Q: The target is a bacterial DUF6883 domain-containing protein: MLLENANKAIIDIRKLRDYCLSKSHPRGKHKANVFEKVINLEAKDANKLKVLLYKAVNNSDAKFLTKDNFGSRYQIDFQIENNNKIATIRSLWIVRNEDGIPRLITCYVL

The starting antibody Fv is: VH: EVQLQQSGAELVKPGASVKISCKASGYTFTRNLINWVKQSRGKSLEWIGYIIPGNGNTNYNQRFKGKATLTVDKSSSTAYIQLNSLTSEDSAVYYCARERIFSVEDKPYWGQGTSVTVSS VL: DIVMTQTTSSLSASLGDRVTISCRASQDLQENVNWYQQKPDGTVKLLLYYPKFLQSGVPSRFSGSGSGTDYSLTISNLEPEDIATYYCQQYLKRRMTFGGGTKLEIK

The predicted pose of the binder on its target:
Amino acid sequence: MLLENANKAIIDIRKLRDYCLSKSHPRGKHKANVFEKVINLEAKDANKLKVLLYKAVNNSDAKFLTKDNFGSRYQIDFQIENNNKIATIRSLWIVRNEDGIPRLITCYVL
Amino acid sequence: EVQLQQSGAELVKPGASVKISCKASGYTFTRNLINWVKQSRGKSLEWIGYIIPGNGNTNYNQRFKGKATLTVDKSSSTAYIQLNSLTSEDSAVYYCARERIFSVEDKPYWGQGTSVTVSS
Amino acid sequence: DIVMTQTTSSLSASLGDRVTISCRASQDLQENVNWYQQKPDGTVKLLLYYPKFLQSGVPSRFSGSGSGTDYSLTISNLEPEDIATYYCQQYLKRRMTFGGGTKLEIK
């Protein structure tokens, strides 16, 4: 099942550049190291990862995880290719109760 | 290098069926999906559907359900489209194209096209 | 379903001219747009992907631009070999969706 309003999904580039792909972030650096080692994506590639995540939310089934007063949380896993390397990316999303729009929480290589 | 080599032109009678092949090379066949596209003379390119060679799953444009059947043979890295109950409206060039929707490189590859002529 | 619209179906221009072909999508494509050239013999060739990047072997007189829902293809210094039909195509979603095409003729 695709998320409702997937075409309106919001991906904050700072979560990618400054967290998921940042080797200097205290909690994100381990994610960033795996992105670089497994699929050759670094902070400079944040826009490329954003494009892939936007494709994922518009093409991949979402798994419901939990619901609270702020919204419903979903998981979308998808496989990407870069320079003959392959990785499965787990992305976590929140669909806010107030507007029903999916927002990226985080992503990482499995 | 990636290549999609399609079978040759077909001249067929109304009511018959035809099966067009698309042989892939230069990449891992099971990783990406294969699209099929129709173009009648003087008309736009029209998407028929895709097949995912890794699991055989298909998605069809509603206009082509019952007309087209997409299959693969993983052992020969070949995708097929079968067109049934041919009419003059099925006369067209048919293309296969590899889709790379989840690829950083974003380069699509197309076969050379296969002309199908349905004549009475 | 995503709809791709090329409002100009036919365009006539002189050799050496600069022409722009427009394409509009029914939703934000996040720049997931290809441009194709189809020669009169039916041969389909990728020209541009991720609107501005040239496919290998494509002359630099071809350029692409756009974002969101609005995209364009520009051909500078029109040459006789540029007689073709030009299609935009979205690849944000797995279903290939093409514009109606813009036929370019040299007067």
């Amino acid at each position: 099942m695709l998320l409702e309003n997937a075409n309106k999904a919001i991906i904050d580039i700072r979560k990618l550049r400054d967290y998921c792909l940042s080797k200097s972030h205290p909690r994100g650096k381990h994610k960033a190291n795996v992105f670089e080692k497994v699929i050759n994506l670094e902070a400079k590639d944040a826009n490329k990862l954003k494009v892939l995540l936007y494709k994922a939310v518009n093409n991949s089934d979402a798994k419901f995880l939990t619901k609270d007063n702020f919204g419903s949380r979903y998981q979308i896993d998808f496989q990407i290719e870069n320079n003959n390397k392959i990785a499965t990316i787990r992305s976590l999303w929140i669909v806010r109760n107030e507007d029903g729009i999916p927002r990226l929480i985080t992503c990482y290589v499995l | 290098e990636v290549q999609l080599q399609q079978s040759g032109a077909e001249l067929v009678k109304p009511g018959a069926s035809v099966k067009i092949s698309c042989k892939a090379s230069g990449y891992t066949f099971t990783r990406n999906l294969i699209n099929w596209v129709k173009q009648s003379r003087g008309k736009s390119l029209e998407w028929i559907g895709y097949i995912i060679p890794g699991n055989g799953n298909t998605n069809y444009n509603q206009r082509f359900k019952g007309k087209a059947t997409l299959t693969v043979d993983k052992s020969s890295s070949t995708a097929y489209i079968q067109l049934n109950s041919l009419t003059s409206e099925d006369s067209a060039v048919y293309y296969c194209a590899r889709e790379r929707i989840f690829s950083v490189e974003d380069k699509p590859y197309w076969g050379q096209g296969t002309s199908v002529t349905v004549s009475s | 379903d995503i709809v791709m619209t090329q409002t100009t179906s036919s365009l006539s221009a002189s050799l050496g001219d600069r022409v722009t072909i427009s394409c509009r999508a029914s939703q934000d494509l996040q720049e997931n747009v290809n441009w194709y050239q189809q020669k009169p013999d039916g041969t389909v060739k990728l020209l541009l992907y991720y609107p501005k990047f040239l496919q290998s072997g494509v002359p630099s007189r071809f350029s692409g631009s756009g974002s969101g829902t609005d995209y364009s293809l520009t051909i500078s210094n029109l040459e006789p070999e540029d007689i073709a039909t030009y299609y935009c195509q979205q690849y944000l979603k797995r279903r290939m969706t093409f514009g109606g095409g813009t036929k370019l003729e040299i007067k």

A: All structures and outcomes discussed here are computed predictions, not laboratory measurements.

Q: Numbering each chain sequentially, what do heavy V104I, heavy E105N and light N32V do? Heavy Val104 touches target Lys48 and Asn82, heavy Glu105 meets target Asn82 and Asn83, and light Asn32 hydrogen-bonds to target Lys55.

A: Predicted binding is greatly improved, making this the best design so far. Heavy Ile104 keeps a backbone bond to target Glu81 and also reaches target Leu41 and Leu52. Heavy Asn105 hydrogen-bonds to target Lys48 and Asn82, while light Val32 lies against target Tyr54 and Lys55. Burying more hydrophobic surface probably helps, though no mutation is isolated.

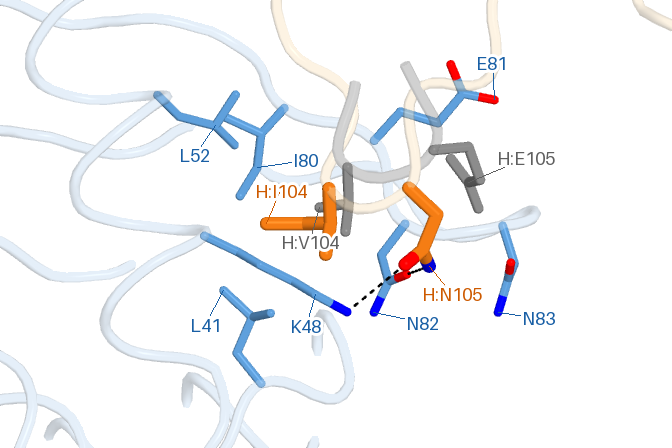
Heavy V104I and E105N, with old side chains gray and new ones orange, near target Leu41, Lys48, Leu52 and Asn82 in blue. Only one of the repeated predictions is pictured each time, with dashes for its possible hydrogen bonds; the text follows the consensus of the predictions, so the two can differ.

Q: Building on that, what about heavy I104L, heavy N105S and light D28M? The heavy residues make the contacts just described, and light Asp28 grazes target Asn7.

A: Predicted binding is essentially unchanged, so these are not kept. Heavy Leu104 preserves isoleucine's contacts, heavy Ser105 has no stable partner, and light Met28 stays peripheral. The hydrogen bonds of heavy Asn105 may be dispensable.

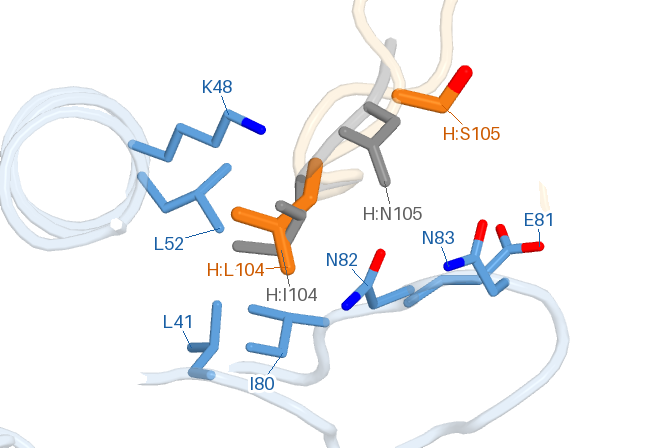
Heavy I104L and N105S near target Leu41, Lys48, Leu52 and Asn82.

Q: And heavy I104S with light Y50I? Heavy Ile104 reaches the target leucines, and light Tyr50 touches target Asn47 and Val51.

A: This mutant is predicted to bind more weakly. Heavy Ser104 hydrogen-bonds to target Asn82 but loses the leucines, and light Ile50 retains only target Val51. A small polar group likely suits that hydrophobic patch poorly.

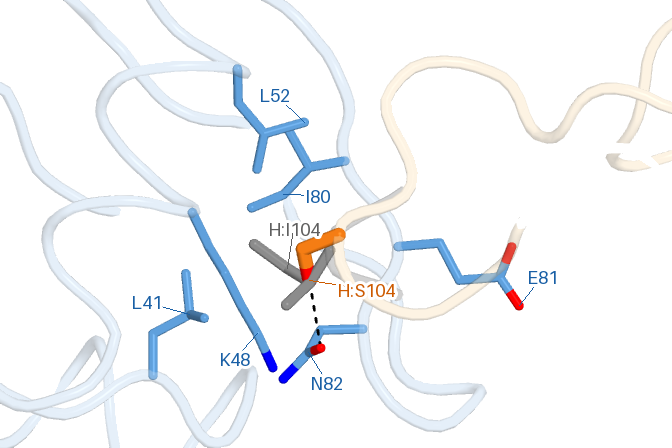
Heavy I104S beside target Leu41, Leu52 and Asn82.

Q: How do heavy R100H and light L92F fare? Heavy Arg100 forms a salt bridge with target Glu81, and light Leu92 rests against target Tyr54 and Asn58.

A: The predicted effect is strongly negative. Heavy His100 replaces the bridge with a hydrogen bond. Light Phe92 trades target Tyr54 for Asn7, while light Gln30 loses target Ala6 and Asn7. Weaker charge pairing or crowding by the phenyl ring could be responsible.

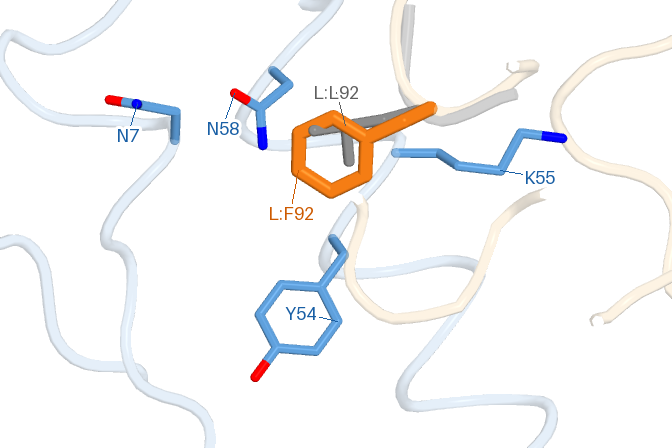
Light L92F among target Asn7, Tyr54 and Asn58.

Q: What about light F53Y and Y91D? Light Phe53 skims target Asn47, and light Tyr91 contacts target Val51 and Lys55.

A: Predicted binding is improved, and this becomes the best design so far. Light Tyr53 meets target Lys48, and light Asp91 forms a salt bridge with target Lys55. Either contact with these helical lysines could explain the gain.

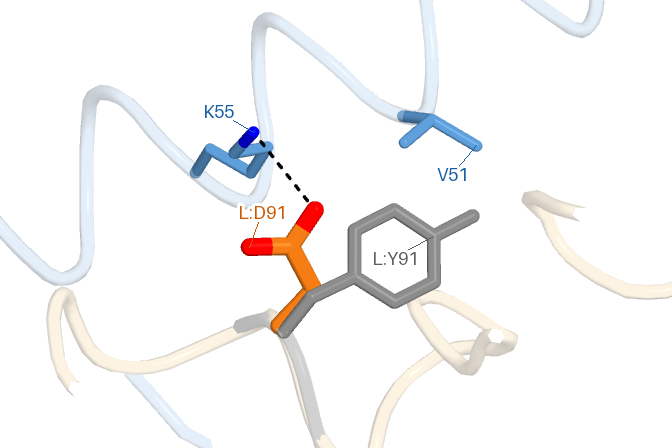
Light Y91D beside target Val51 and Lys55.

Q: What follows from heavy F102M, light E31D and light Y50S? Heavy Phe102 nestles among target Lys55, Ala56, Phe78 and Ile80. Light Glu31 has no lasting contact, and light Tyr50 touches target Val51.

A: The combination is predicted to be tolerated, but is not kept. Heavy Met102 holds the same site and adds target Leu52, light Asp31 stays unengaged, and light Ser50 scarcely reaches target Val51. Methionine seems an adequate hydrophobic substitute.

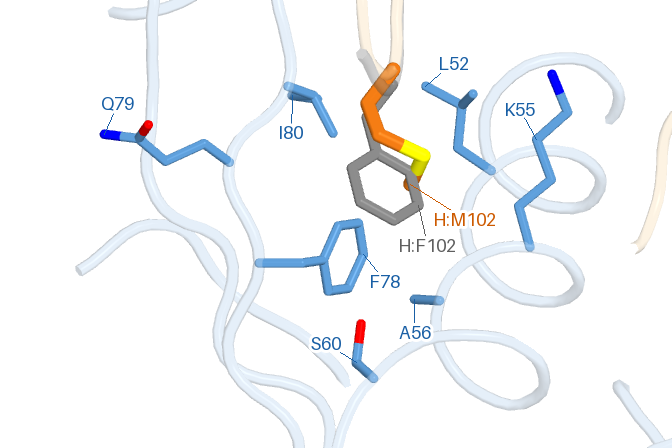
Heavy F102M among target Leu52, Phe78 and Ile80.

Q: And light Q30F, Y50W and L92S? Light Gln30 hydrogen-bonds to target Asn58 and the backbone of target Asn7 and Ala9. Light Tyr50 covers target Val51, and light Leu92 target Tyr54 and Asn58.

A: Predicted binding is reduced. Light Phe30 touches only target Tyr54, and light Ser92 loses target Asn58, although light Trp50 adds target Lys48 and Leu52. The extra packing may not repay the loss of glutamine's hydrogen bonds.

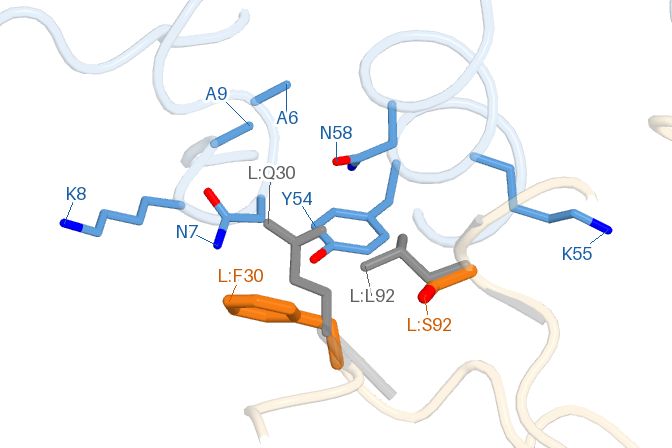
Light Q30F and L92S near target Asn7, Ala9, Tyr54 and Asn58.

Q: What happens with heavy I104E and N105D? Heavy Ile104 contacts the target leucines, and heavy Asn105 bonds to target Lys48 and Asn82.

A: The pair is predicted to be very damaging. Heavy Glu104 gains a salt bridge with target Lys48 but loses the leucines and the backbone bond to target Glu81. Heavy Asp105 disengages. Charge apparently cannot replace hydrophobic fit here.

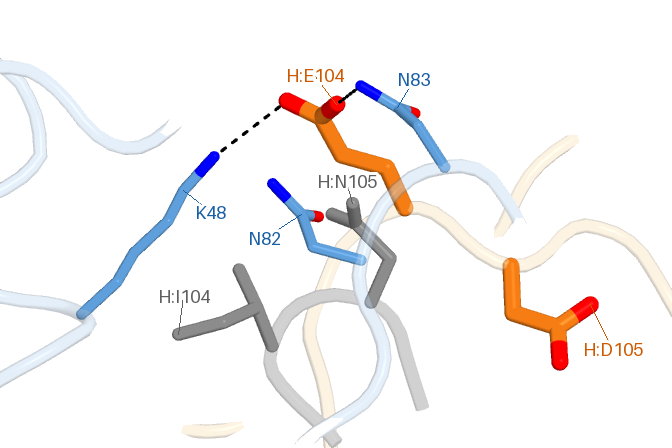
Heavy I104E and N105D near target Lys48, Asn82 and Asn83, with the old binder overlaid on the new pose.

Q: What does heavy F102Y do alone, where phenylalanine lies against target Lys55, Ala56, Phe78 and Ile80?

A: It leaves predicted binding about unchanged, so phenylalanine stays. Heavy Tyr102 adds target Leu52 and Gln79 and a hydrogen bond to target Ser60. That bond may merely offset the cost of removing water from the hydroxyl.

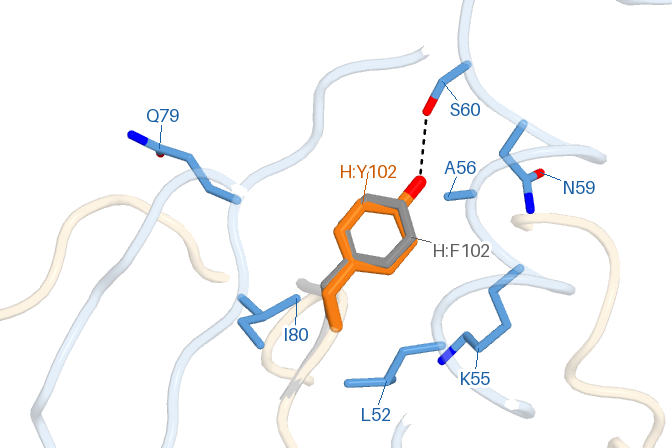
Heavy F102Y near target Leu52, Ser60 and Gln79.

Q: Suppose heavy F102Y, at that same site, comes with light L92P and R94K? Light Leu92 touches target Tyr54 and Asn58, and light Arg94 bonds through its backbone to target Asn59.

A: This mutant is predicted to bind much more weakly. Light Pro92 loses target Asn58, light Lys94 loses the backbone bond, and light Gln30 loses bonds to target Asn7 and Asn58. Since heavy F102Y alone is tolerated, the light mutations are the likelier cause, perhaps through proline constraining the loop.

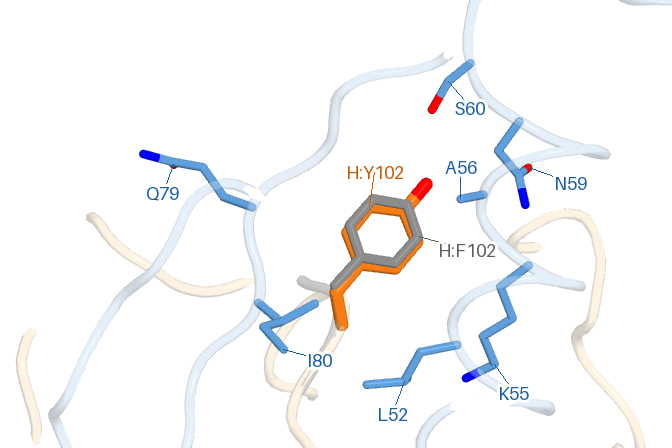
Heavy F102Y beside target Lys55, Ala56 and Ile80.

Q: How about heavy I104L with light Y50K and Y53F? Heavy Ile104 meets the target leucines, light Tyr50 target Val51, and light Tyr53 target Lys48.

A: Predicted binding is sharply reduced. Heavy Leu104 keeps its contacts, but light Lys50 only brushes target Val51 and light Phe53 loses target Lys48. Leucine appears in a tolerated mutant, which points to the light mutations, possibly the added positive charge facing a lysine-bearing helix.

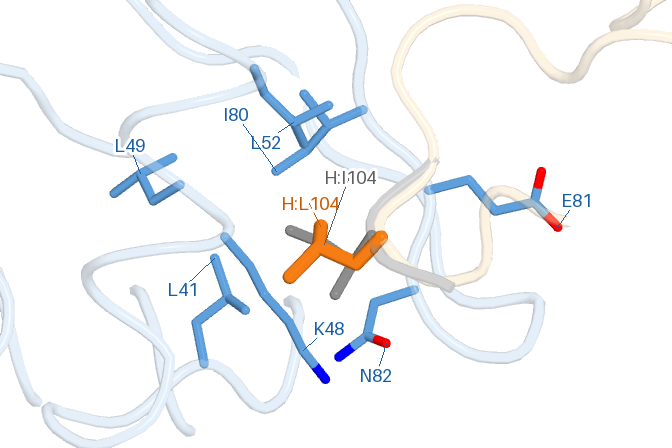
Heavy I104L among target Leu41, Lys48 and Leu52.

Q: Does light V33L matter? Light Val33 has no persistent target contact.

A: It is predicted to be tolerated, without being adopted. Light Leu33 also stays off the target, which probably explains the indifference.

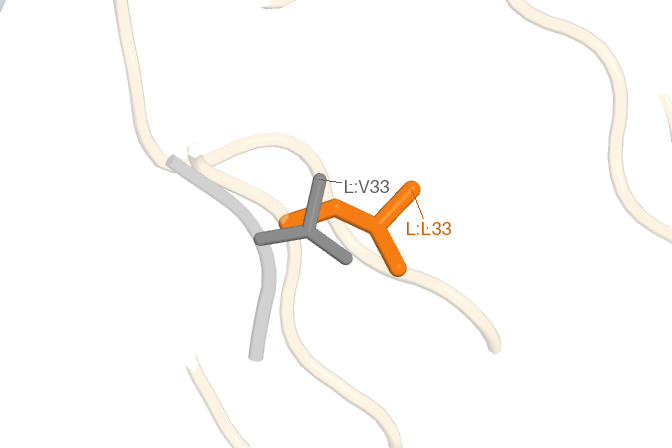
Light V33L, with no target residue close enough to draw.

Q: And heavy R100G with light D91F? Heavy Arg100 pairs with target Glu81, and light Asp91 with target Lys55.

A: The predicted effect is negative. Heavy Gly100 hardly reaches the target, while light Phe91 leans on target Lys55 without balancing its charge. Losing the salt bridges is the likely cost, though their shares cannot be separated.

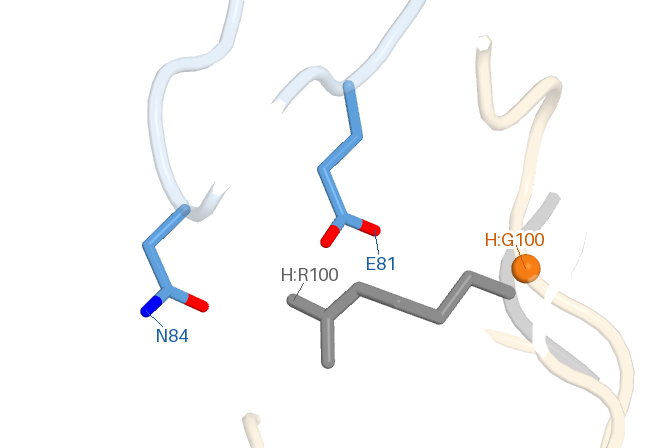
Heavy R100G near target Glu81 and Asn84.

Q: What about heavy F102W, enlarging the ring that touches target Lys55, Ala56, Phe78 and Ile80?

A: Predicted binding is roughly unchanged, and phenylalanine remains. Heavy Trp102 exchanges target Ile80 for Asn59 and keeps the backbone bond to target Glu81. The site seems to accept various large hydrophobic groups.

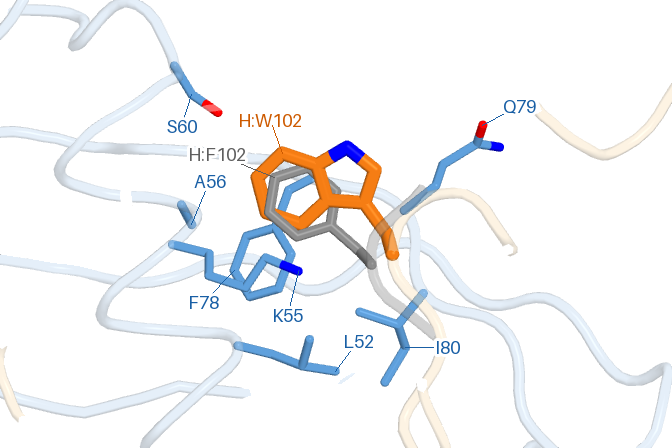
Heavy F102W among target Lys55, Phe78 and Ile80.

Q: And heavy N57K, where the asparagine makes no regular contact with the target?

A: The predicted effect is about neutral, and the mutation is left behind. Heavy Lys57 finds no partner either, so this position probably contributes little.

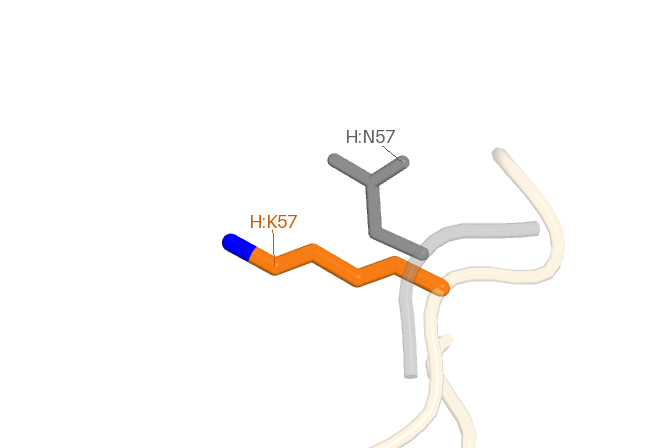
Heavy N57K, with no target residue within drawing range.

Q: What do heavy R100Y, heavy F102L and light Y50K do? Heavy Arg100 bridges to target Glu81, heavy Phe102 occupies the site around target Phe78, and light Tyr50 touches target Val51.

A: Together they are predicted to be highly damaging. Heavy Tyr100 touches target Glu81 without a salt bridge, heavy Leu102 trades target Ala56 for Leu52, and light Lys50 sits near target Lys55. Lost attraction and new repulsion plausibly combine.

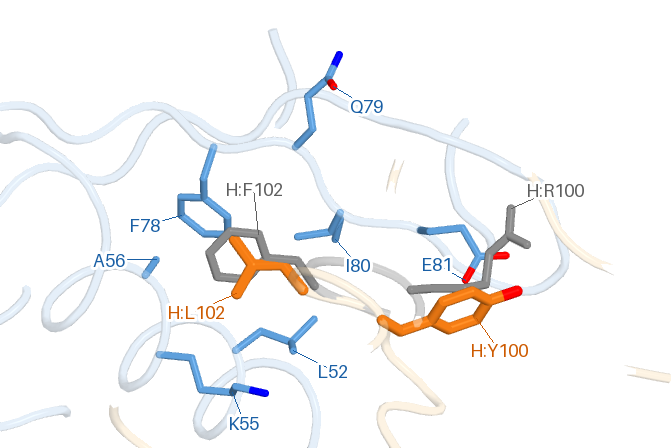
Heavy F102L and R100Y near target Ala56, Phe78 and Glu81.

Q: How does heavy I101F fare? Heavy Ile101 now only grazes target Gln79.

A: It is predicted to bind more tightly and becomes the best design so far. Heavy Phe101 lies against target Lys55 and Asn59, with a backbone hydrogen bond to that lysine, which light Tyr50 now also bonds to. The ring probably fills space beside the helix and steadies neighboring contacts.

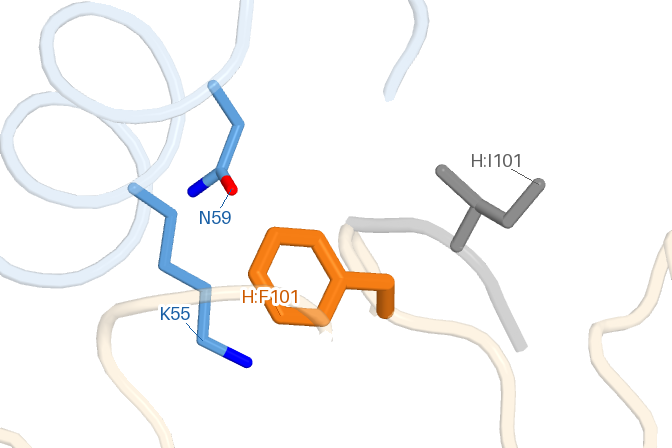
Heavy I101F beside target Lys55 and Asn59.

Q: Which design is best overall?

A: The one carrying heavy I101F, V104I and E105N with light N32V, F53Y and Y91D. Its predicted binding is greatly improved over the start, and its interface is modelled with confidence.

Its sequence is: VH: EVQLQQSGAELVKPGASVKISCKASGYTFTRNLINWVKQSRGKSLEWIGYIIPGNGNTNYNQRFKGKATLTVDKSSSTAYIQLNSLTSEDSAVYYCARERFFSINDKPYWGQGTSVTVSS VL: DIVMTQTTSSLSASLGDRVTISCRASQDLQEVVNWYQQKPDGTVKLLLYYPKYLQSGVPSRFSGSGSGTDYSLTISNLEPEDIATYYCQQDLKRRMTFGGGTKLEIK

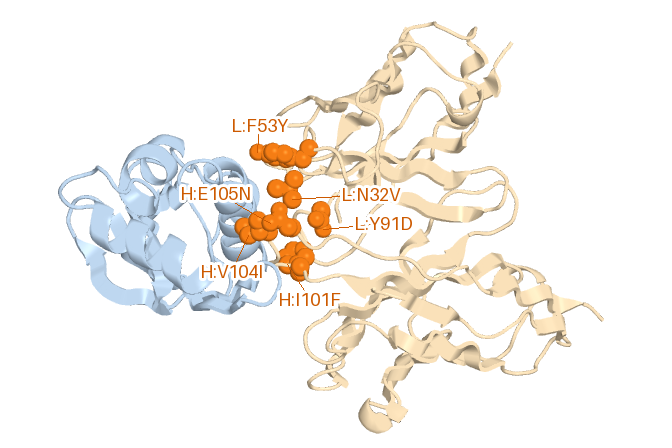
The final complex, with the target pale blue, the binder pale orange and side chains that differ from the start as orange spheres.

Q: What does this target want from a binder?

A: The predictions favor a hydrophobic heavy CDR3: phenylalanine at 101 against target Lys55, a large aromatic or methionine at 102 near target Phe78, and isoleucine or leucine at 104 against target Leu41 and Leu52. The backbones of heavy 102 and 104 hydrogen-bond to that of target Glu81.

Around this core, they favor complementary charges, with heavy Arg100 facing target Glu81 and light Asp91 facing target Lys55. Light Gln30 supplies hydrogen bonds, while light Val32, Tyr50, Tyr53 and Leu92 line the target helix.

They disfavor small polar or acidic residues at heavy 104, lysine at light 50, removal of the salt bridges, and replacement of light Gln30 or Leu92. These cautions all come from combined mutations, so each remains an inference.